The target is a cupin: MRIALRTAITGAVTATTVLTCGTAGATPAGPGVTARILSQATVGGTDYTLREITIPPGQSTGWHYHDGPLYGVVKQGTLSHFDSGCASDGVYRQGAPIKEPAGPGNVHIGRNLGDTPVVLDVLYVLPHGAPFSEDAPNPGCPFQ

The starting design is a 63-residue minibinder: QKEKKEDAYKKLMKIIERFMELAKKLQKKAEEDDDEDDEEKAKRVEKMAKELIEEIEKVFDKQ

In silico complex, binder last:
């Protein structure tokens, strides 16, 4: 009765977790992109979240949009920002403010084209319960 | 120059952090059990938070 090692095959559960988070057609953030919540409050129907995002060299946020406005500041590095027409619409160096409008008409990507981490501190102003970002498919650009 | 950009980061973050502190106080106020009508209190608290966000937006528009 020892070969009930069917339990060892339950390790396949790990693979499902990774694949089901991958969203079909969307462009998730690159490997090693991390974030942490620094402060959060809900007032009325609005979530206010201060979040710190770290983008390793050569990585990106993936193509996405937001359900409310964002107000960010570059803590470290230089963020290269692109609109859905594949055009650079900003290069944000340390200390620069970044303002992002809401809505699915504002699909964009932030890229770290440098050799050091990019660190952003971002105030999210979102409808209560909304995600921090909505992953979007690549709009036809030769990068992501 | 480099030192001015570090000062700009600190100034903007100080404003954002003060906003977050006020928003937390407003959240706490909205959660308190008091004599005020819950809906009226929520409307007043939301209006104050909106006014603070408008100030953040003005700062960012000047950059």
């Amino acid at each position: 009765m020892r070969i009930a090692l069917r339990t060892a095959i339950t390790g396949a559960v790990t693979a499902t977790t990774v694949l089901t988070c991958g969203t079909a057609g969307a462009t998730p953030a690159g490997p090693g992109v991390t974030a942490r919540i620094l402060s959060q409050a809900t007032v009325g129907g609005t979530d206010y979240t201060l979040r710190e995002i770290t983008i390793p060299p050569g990585q990106s946020t993936g193509w996405h949009y937001h359900d409310g406005p964002l107000y960010g500041v570059v803590k470290q590095g230089t963020l290269s920002h692109f609109d859905s027409g594949c055009a650079s619409d900003g290069v944000y160096r340390q200390g620069a403010p970044i303002k992002e409008p809401a809505g699915p008409g504002n699909v964009h990507i932030g890229r770290n084209l440098g050799d050091t981490p990019v660190v952003l501190d971002v105030l999210y102003v979102l409808p209560h319960g909304a995600p921090f970002s909505e992953d979007a498919p690549n709009p036809g650009c030769p990068f992501q | 120059q480099k030192e001015k950009k570090e000062d700009a980061y600190k100034k903007l973050m100080k404003i954002i952090e003060r906003f977050m502190e006020l928003a937390k106080k407003l959240q706490k106020k909205a959660e308190e059990d008091d004599d005020e009508d819950d809906e009226e209190k929520a409307k007043r608290v939301e209006k104050m938070a909106k006014e603070l966000i408008e100030e953040i937006e003005k700062v960012f528009d000047k950059q």

The binder lays two helices across the target's strands. The site is largely hydrophobic, built around target Y48, L50, Y71, V73, P97 and L123, with polar partners available at S39, K99 and D121. Nothing here comes from measurement: every structure and outcome is computed.

Would Y9→K/Q27→N/I53→W/D61→E tighten or loosen the binder's grip on the target? Prediction: loosen it. The binder adopts a different pose. Its Y9 rested on target V73, V74 and K75 and hydrogen-bonded to D121, whereas the lysine only grazes target V43. Binder N27 bonds to the target backbone at G95 instead of T42, and binder W53 and E61 find no lasting partner.

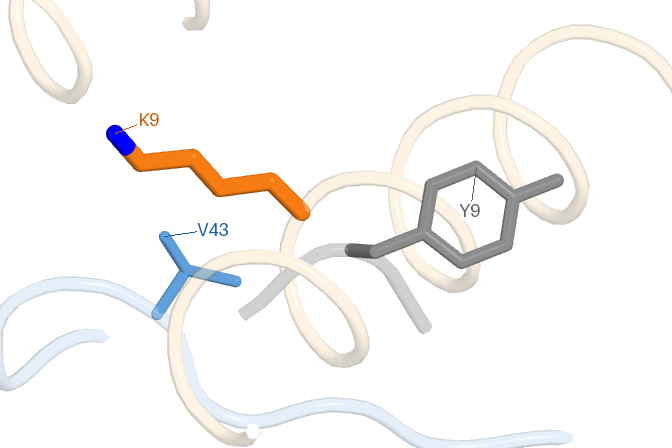
Y9→K near target V43, with the old binder overlaid on the new pose, the old side chain gray, the new orange and target residues blue. The close-ups each come from a single predicted structure, whose polar contacts are dashed; the text goes by what most predictions agree on, which may be fewer bonds.

Is L12→V/M13→Q/Q27→Y/V45→I worth synthesizing for tighter binding? Prediction: no, it probably binds worse. The pose changes again. Binder residue 12 leaves target V73 and P97 for A41, V43 and Y48, while binder Q13 loses methionine's contacts with target L50, V73 and D121.

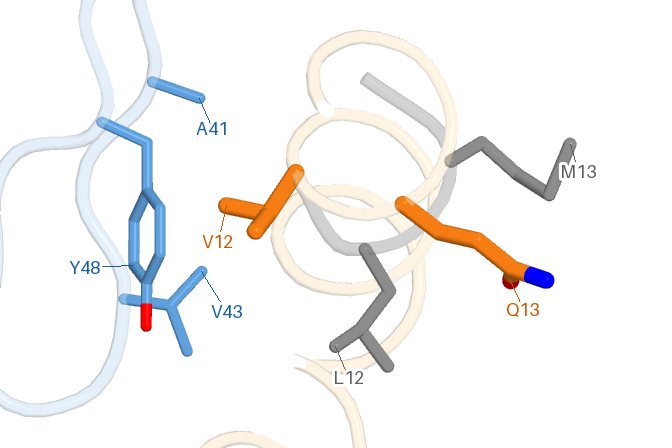
L12→V/M13→Q with target A41, V43 and Y48, poses overlaid.

Should we consider M20→G/K24→A a downgrade from the parent sequence, our best so far? Prediction: yes, a large one. No reliable pose emerges. Binder M20 lay against target S39, Q40 and Y48, and binder K24 hydrogen-bonded to that serine. Glycine and alanine presumably lack the reach to replace them.

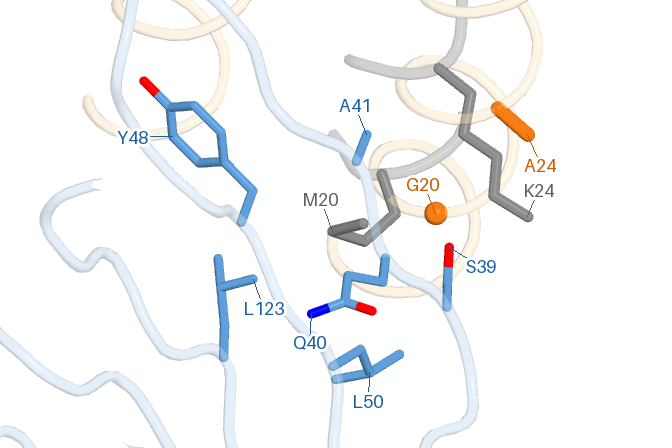
M20→G/K24→A with target S39, Q40 and Y48.

Is the binder improved by M20→L/A23→E? Prediction: it appears not; binding worsens sharply. The pose is again uncertain. Branched leucine may fit poorly where flexible methionine lay, or glutamate may bring charge too near target A41 and V43.

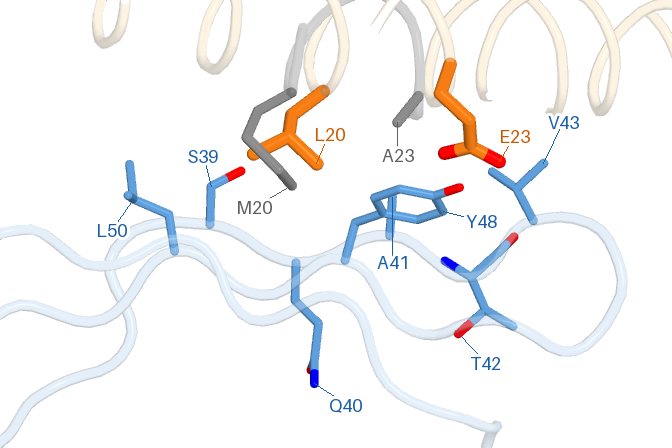
M20→L/A23→E with target S39, A41, V43 and Y48.

Would F19→D/K24→N tighten or loosen the grip? Prediction: loosen it greatly. The binder loses phenylalanine's packing with target Y48 and L123 and lysine's hydrogen bond to target S39. A carboxylate beside that hydrophobic patch is plausibly costly, though this round cannot separate the swaps.

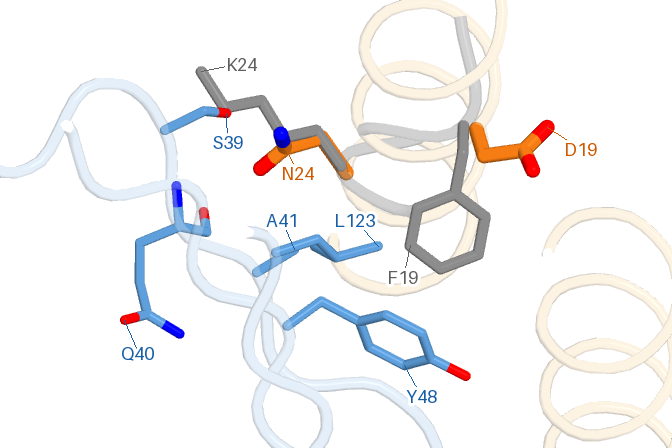
F19→D/K24→N with target S39, Y48 and L123.

If we want tighter binding, is K5→S/A8→R/K14→R/A23→L worth making? Prediction: yes, likely a large gain. Binder A23 only brushed target A41 and V43, but leucine reaches the ring of target Y48, plausibly burying more nonpolar surface. Binder S5 gains a hydrogen bond to target Q94, and binder R8 settles against target G95 and P97. The binder's R14 has no steady partner. No swap can take sole credit, and all four enter the parent sequence.

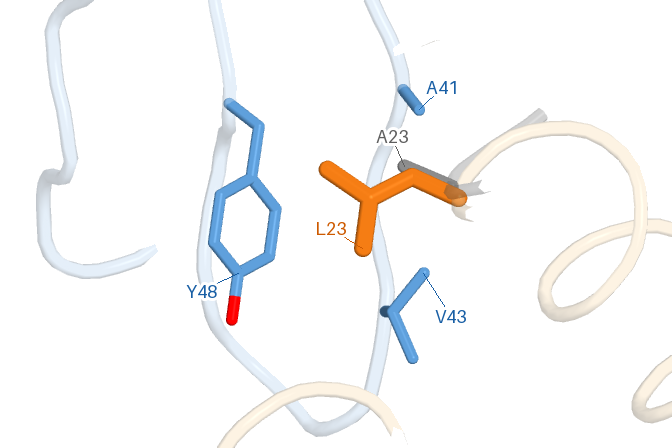
A23→L with target A41, V43 and Y48.

Does M13→K/F19→M count as a downgrade from this new parent? Prediction: no, an upgrade. Binder K13 gives up methionine's contacts with target L50 and V73 but forms a salt bridge to D121, a charge pairing that may explain the gain. Binder M19 makes no steady contact, so an aromatic ring there seems dispensable. Both swaps are carried forward.

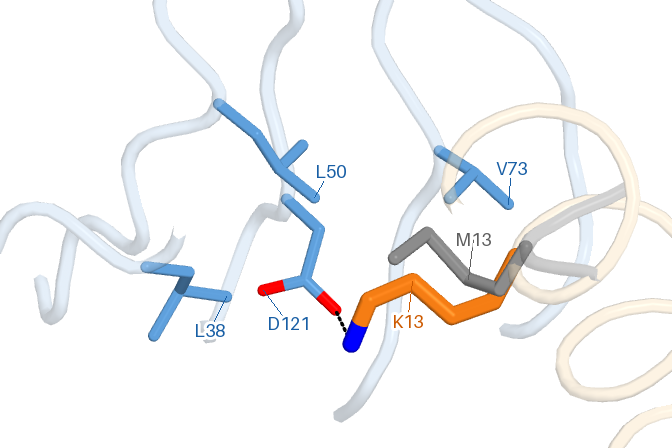
M13→K with target L50, V73 and D121.

Does S5→A/E46→R improve the binder? Prediction: apparently not; little changes. Alanine still touches target Q94, without the hydrogen bond, and binder residue 46 meets target G44 with either charge. The parent sequence stays.

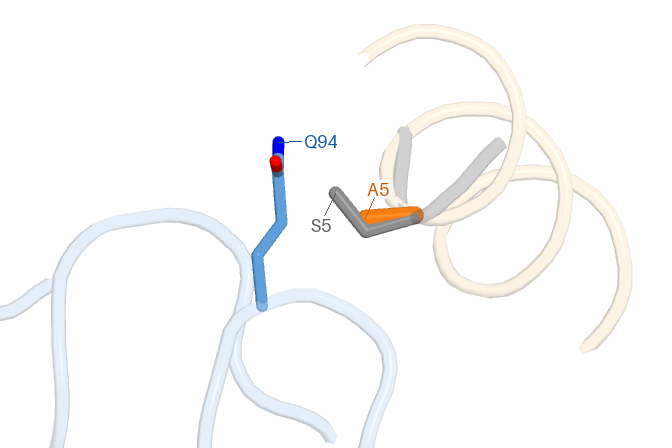
S5→A with target Q94.

Would E6→R/V45→T tighten or loosen the hold? Prediction: neither, likely. Before and after, these binder positions merely skim target Q94 and V43, respectively.

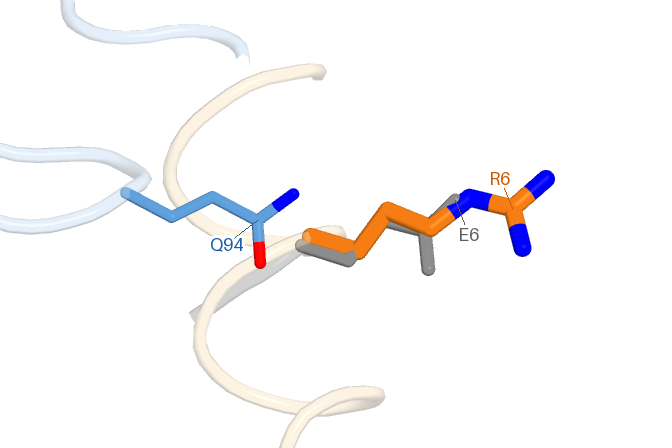
E6→R with target Q94.

Is Y9→Q/K24→Q/L26→M/E46→S worth synthesizing for a firmer grip? Prediction: no, it probably binds far worse. The binder cannot be placed with confidence. Losing the tyrosine, which both covered target V73 and bonded to D121, is one possible cause, but the lysine that bonded to target S39 goes too.

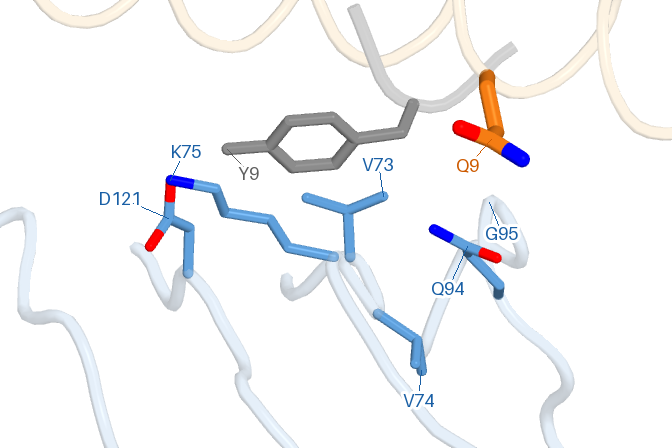
Y9→Q with target V73, V74, K75 and D121.

Should we call S5→T/Y9→V/I53→S/D61→P a downgrade? Prediction: yes, a steep one. Binder V9 meets target Q94 and G95 instead of tyrosine's partners. Binder S53 trades packing against target Y48 and Y71 for a hydrogen bond to Y48. Proline removes a salt bridge to target K99 and may strain the helix end.

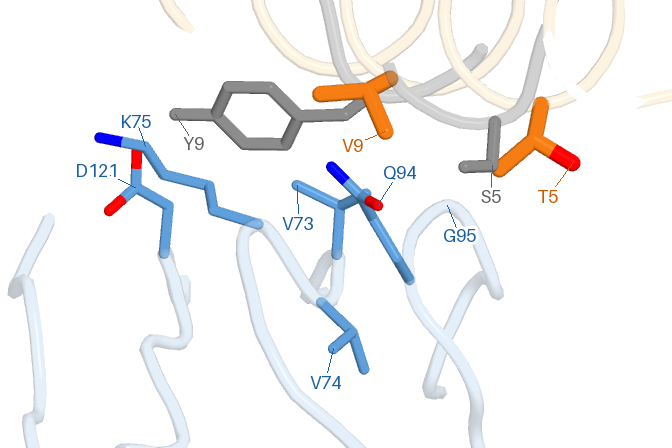
S5→T/Y9→V with target V73, Q94, G95 and D121.

Is the binder improved by Y9→S/K13→E/M20→V/V45→R? Prediction: it appears not; binding becomes much worse. The hydrogen bond and salt bridge to target D121 both vanish, and glutamate may be repelled by that aspartate. Binder V20 touches target L50 and makes a backbone hydrogen bond with S39, but binder S5 and K24 lose their hydrogen bonds.

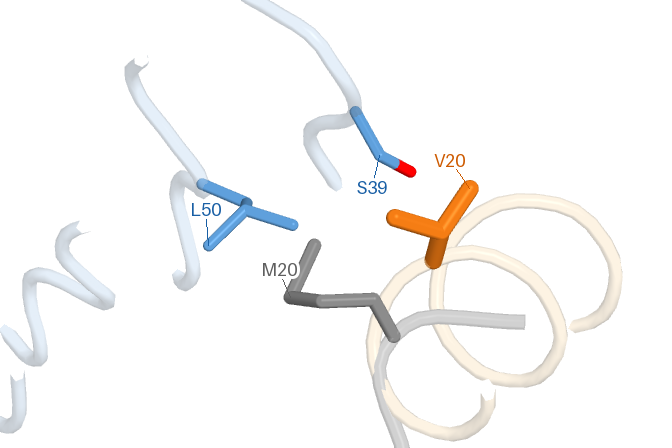
M20→V with target S39 and L50, poses overlaid.

Would S5→N/L12→Y/I53→V/I56→T strengthen or weaken the grip? Prediction: weaken it greatly. The pose shifts, and binder Y12 takes over target V73, K75 and D121 while binder Y9 loses its packing there. The bulkier newcomer may be displacing the existing tyrosine. The smaller binder V53 and T56 still touch target Y71.

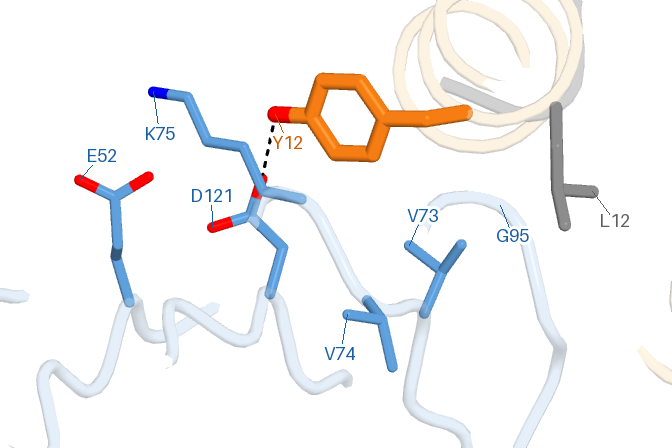
L12→Y with target V73, K75 and D121, poses overlaid.

Is L22→K/I53→L worth making for tighter binding? Prediction: probably not; binding looks unchanged. Binder residue 22 has no stable contact either way. Binder L53 keeps target Y71 and exchanges Y48 for V125, apparently an even hydrophobic trade. We keep the parent sequence.

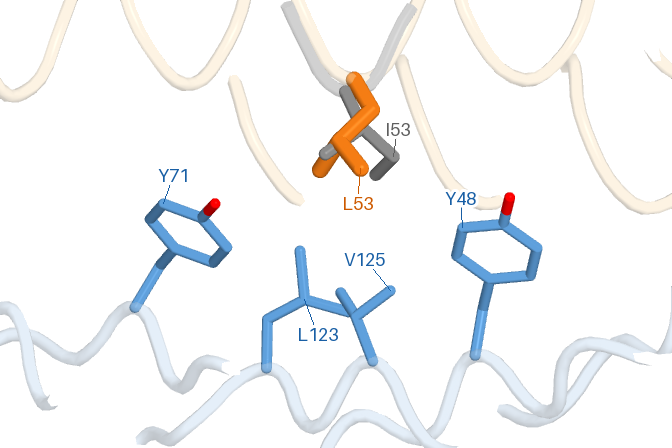
I53→L with target Y48, Y71 and V125.

Is E6→R/L23→I a step down from the parent sequence? Prediction: no, essentially a lateral move. Isoleucine leans on target Y48 as leucine did, suggesting that either shape serves, and binder R6 hardly reaches target Q94. Neither swap is kept.

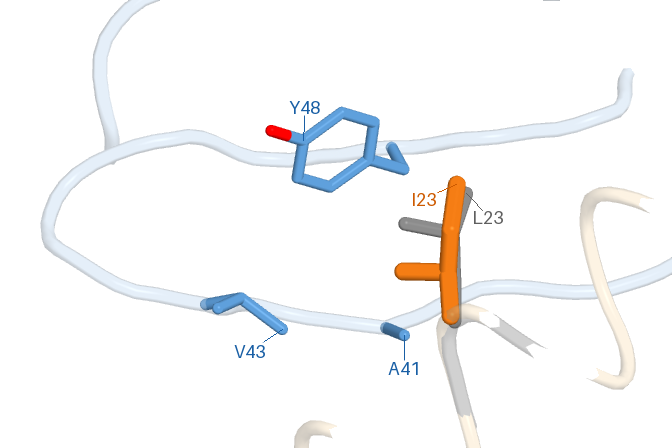
L23→I with target A41, V43 and Y48.

Does S5→N/I16→M make a better binder? Prediction: it appears not; binding stays about level. Binder residue 16 moves from target L50 to V73, V122 and L123, still among hydrophobic neighbours. Binder N5 touches target Q94 without serine's hydrogen bond. The parent stands.

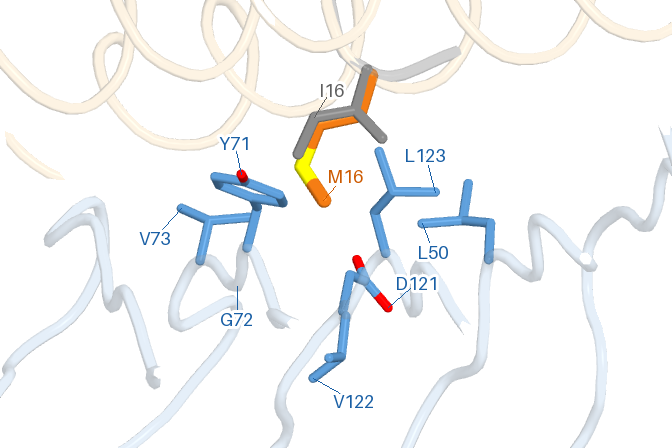
I16→M with target L50, V73, V122 and L123.

Would S5→R/L23→F/F60→I/D61→L tighten or loosen the grip? Prediction: loosen it substantially. Binder F60 spanned target Y71, G72, P97, I98 and K99, and the smaller isoleucine misses G72 and I98. Binder L61 cannot form aspartate's salt bridge to target K99. These losses seem likelier causes than binder F23, which still reaches target Y48.

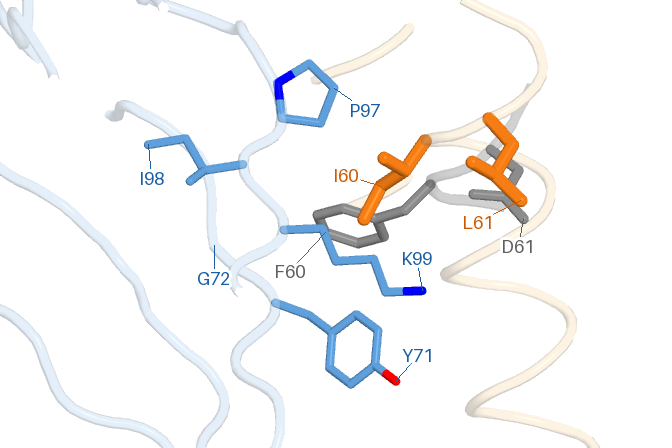
F60→I/D61→L with target Y71, G72, P97, I98 and K99.

Is R8→A/A49→L/I53→Q/E57→Q worth synthesizing if our goal is affinity? Prediction: no, it probably binds much worse. Binder Q57 retains the hydrogen bond to target Y71 but loses the packing there and the salt bridge to K99. Binder Q53 replaces hydrophobic contact with a hydrogen bond to target Y48. Added contact between binder L49 and target Y48 apparently cannot compensate.

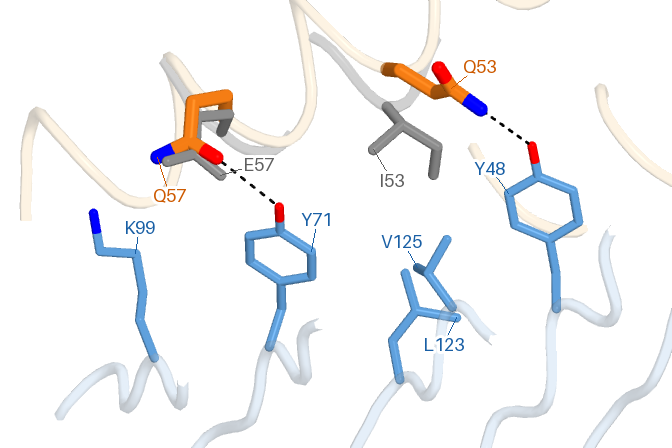
I53→Q/E57→Q with target Y48, Y71 and K99.

The best design, predicted to bind far better than the start, carries K5→S/A8→R/M13→K/K14→R/F19→M/A23→L: QKEKSEDRYKKLKRIIERMMELLKKLQKKAEEDDDEDDEEKAKRVEKMAKELIEEIEKVFDKQ

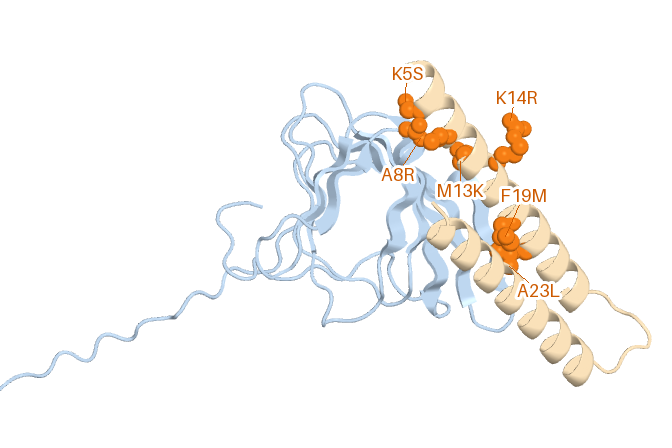
The final complex, with the target pale blue, the binder pale orange and side chains that differ from the start as orange spheres.

So what does this target want? Because swaps came in groups, the lessons for single positions are inferences. On the binder's first helix, the predictions favor tyrosine at 9 and lysine at 13 around target D121, leucine at 12, and methionine at 20 with lysine at 24 near target S39. They also favor medium-sized hydrophobic side chains at binder positions 16 and 23, the latter reaching target Y48. On the second helix, they favor isoleucine or leucine at 53 and phenylalanine at 60 against target Y71, with acids at 57 and 61 facing target K99.

Binder positions 5, 6, 22, 45 and 46 look more forgiving. The predictions disfavor designs that replace the binder's Y9 or M20, enlarge its residue 12, put acids at 13, 19 or 23, make 53 polar, or remove the charges that pair with target K99.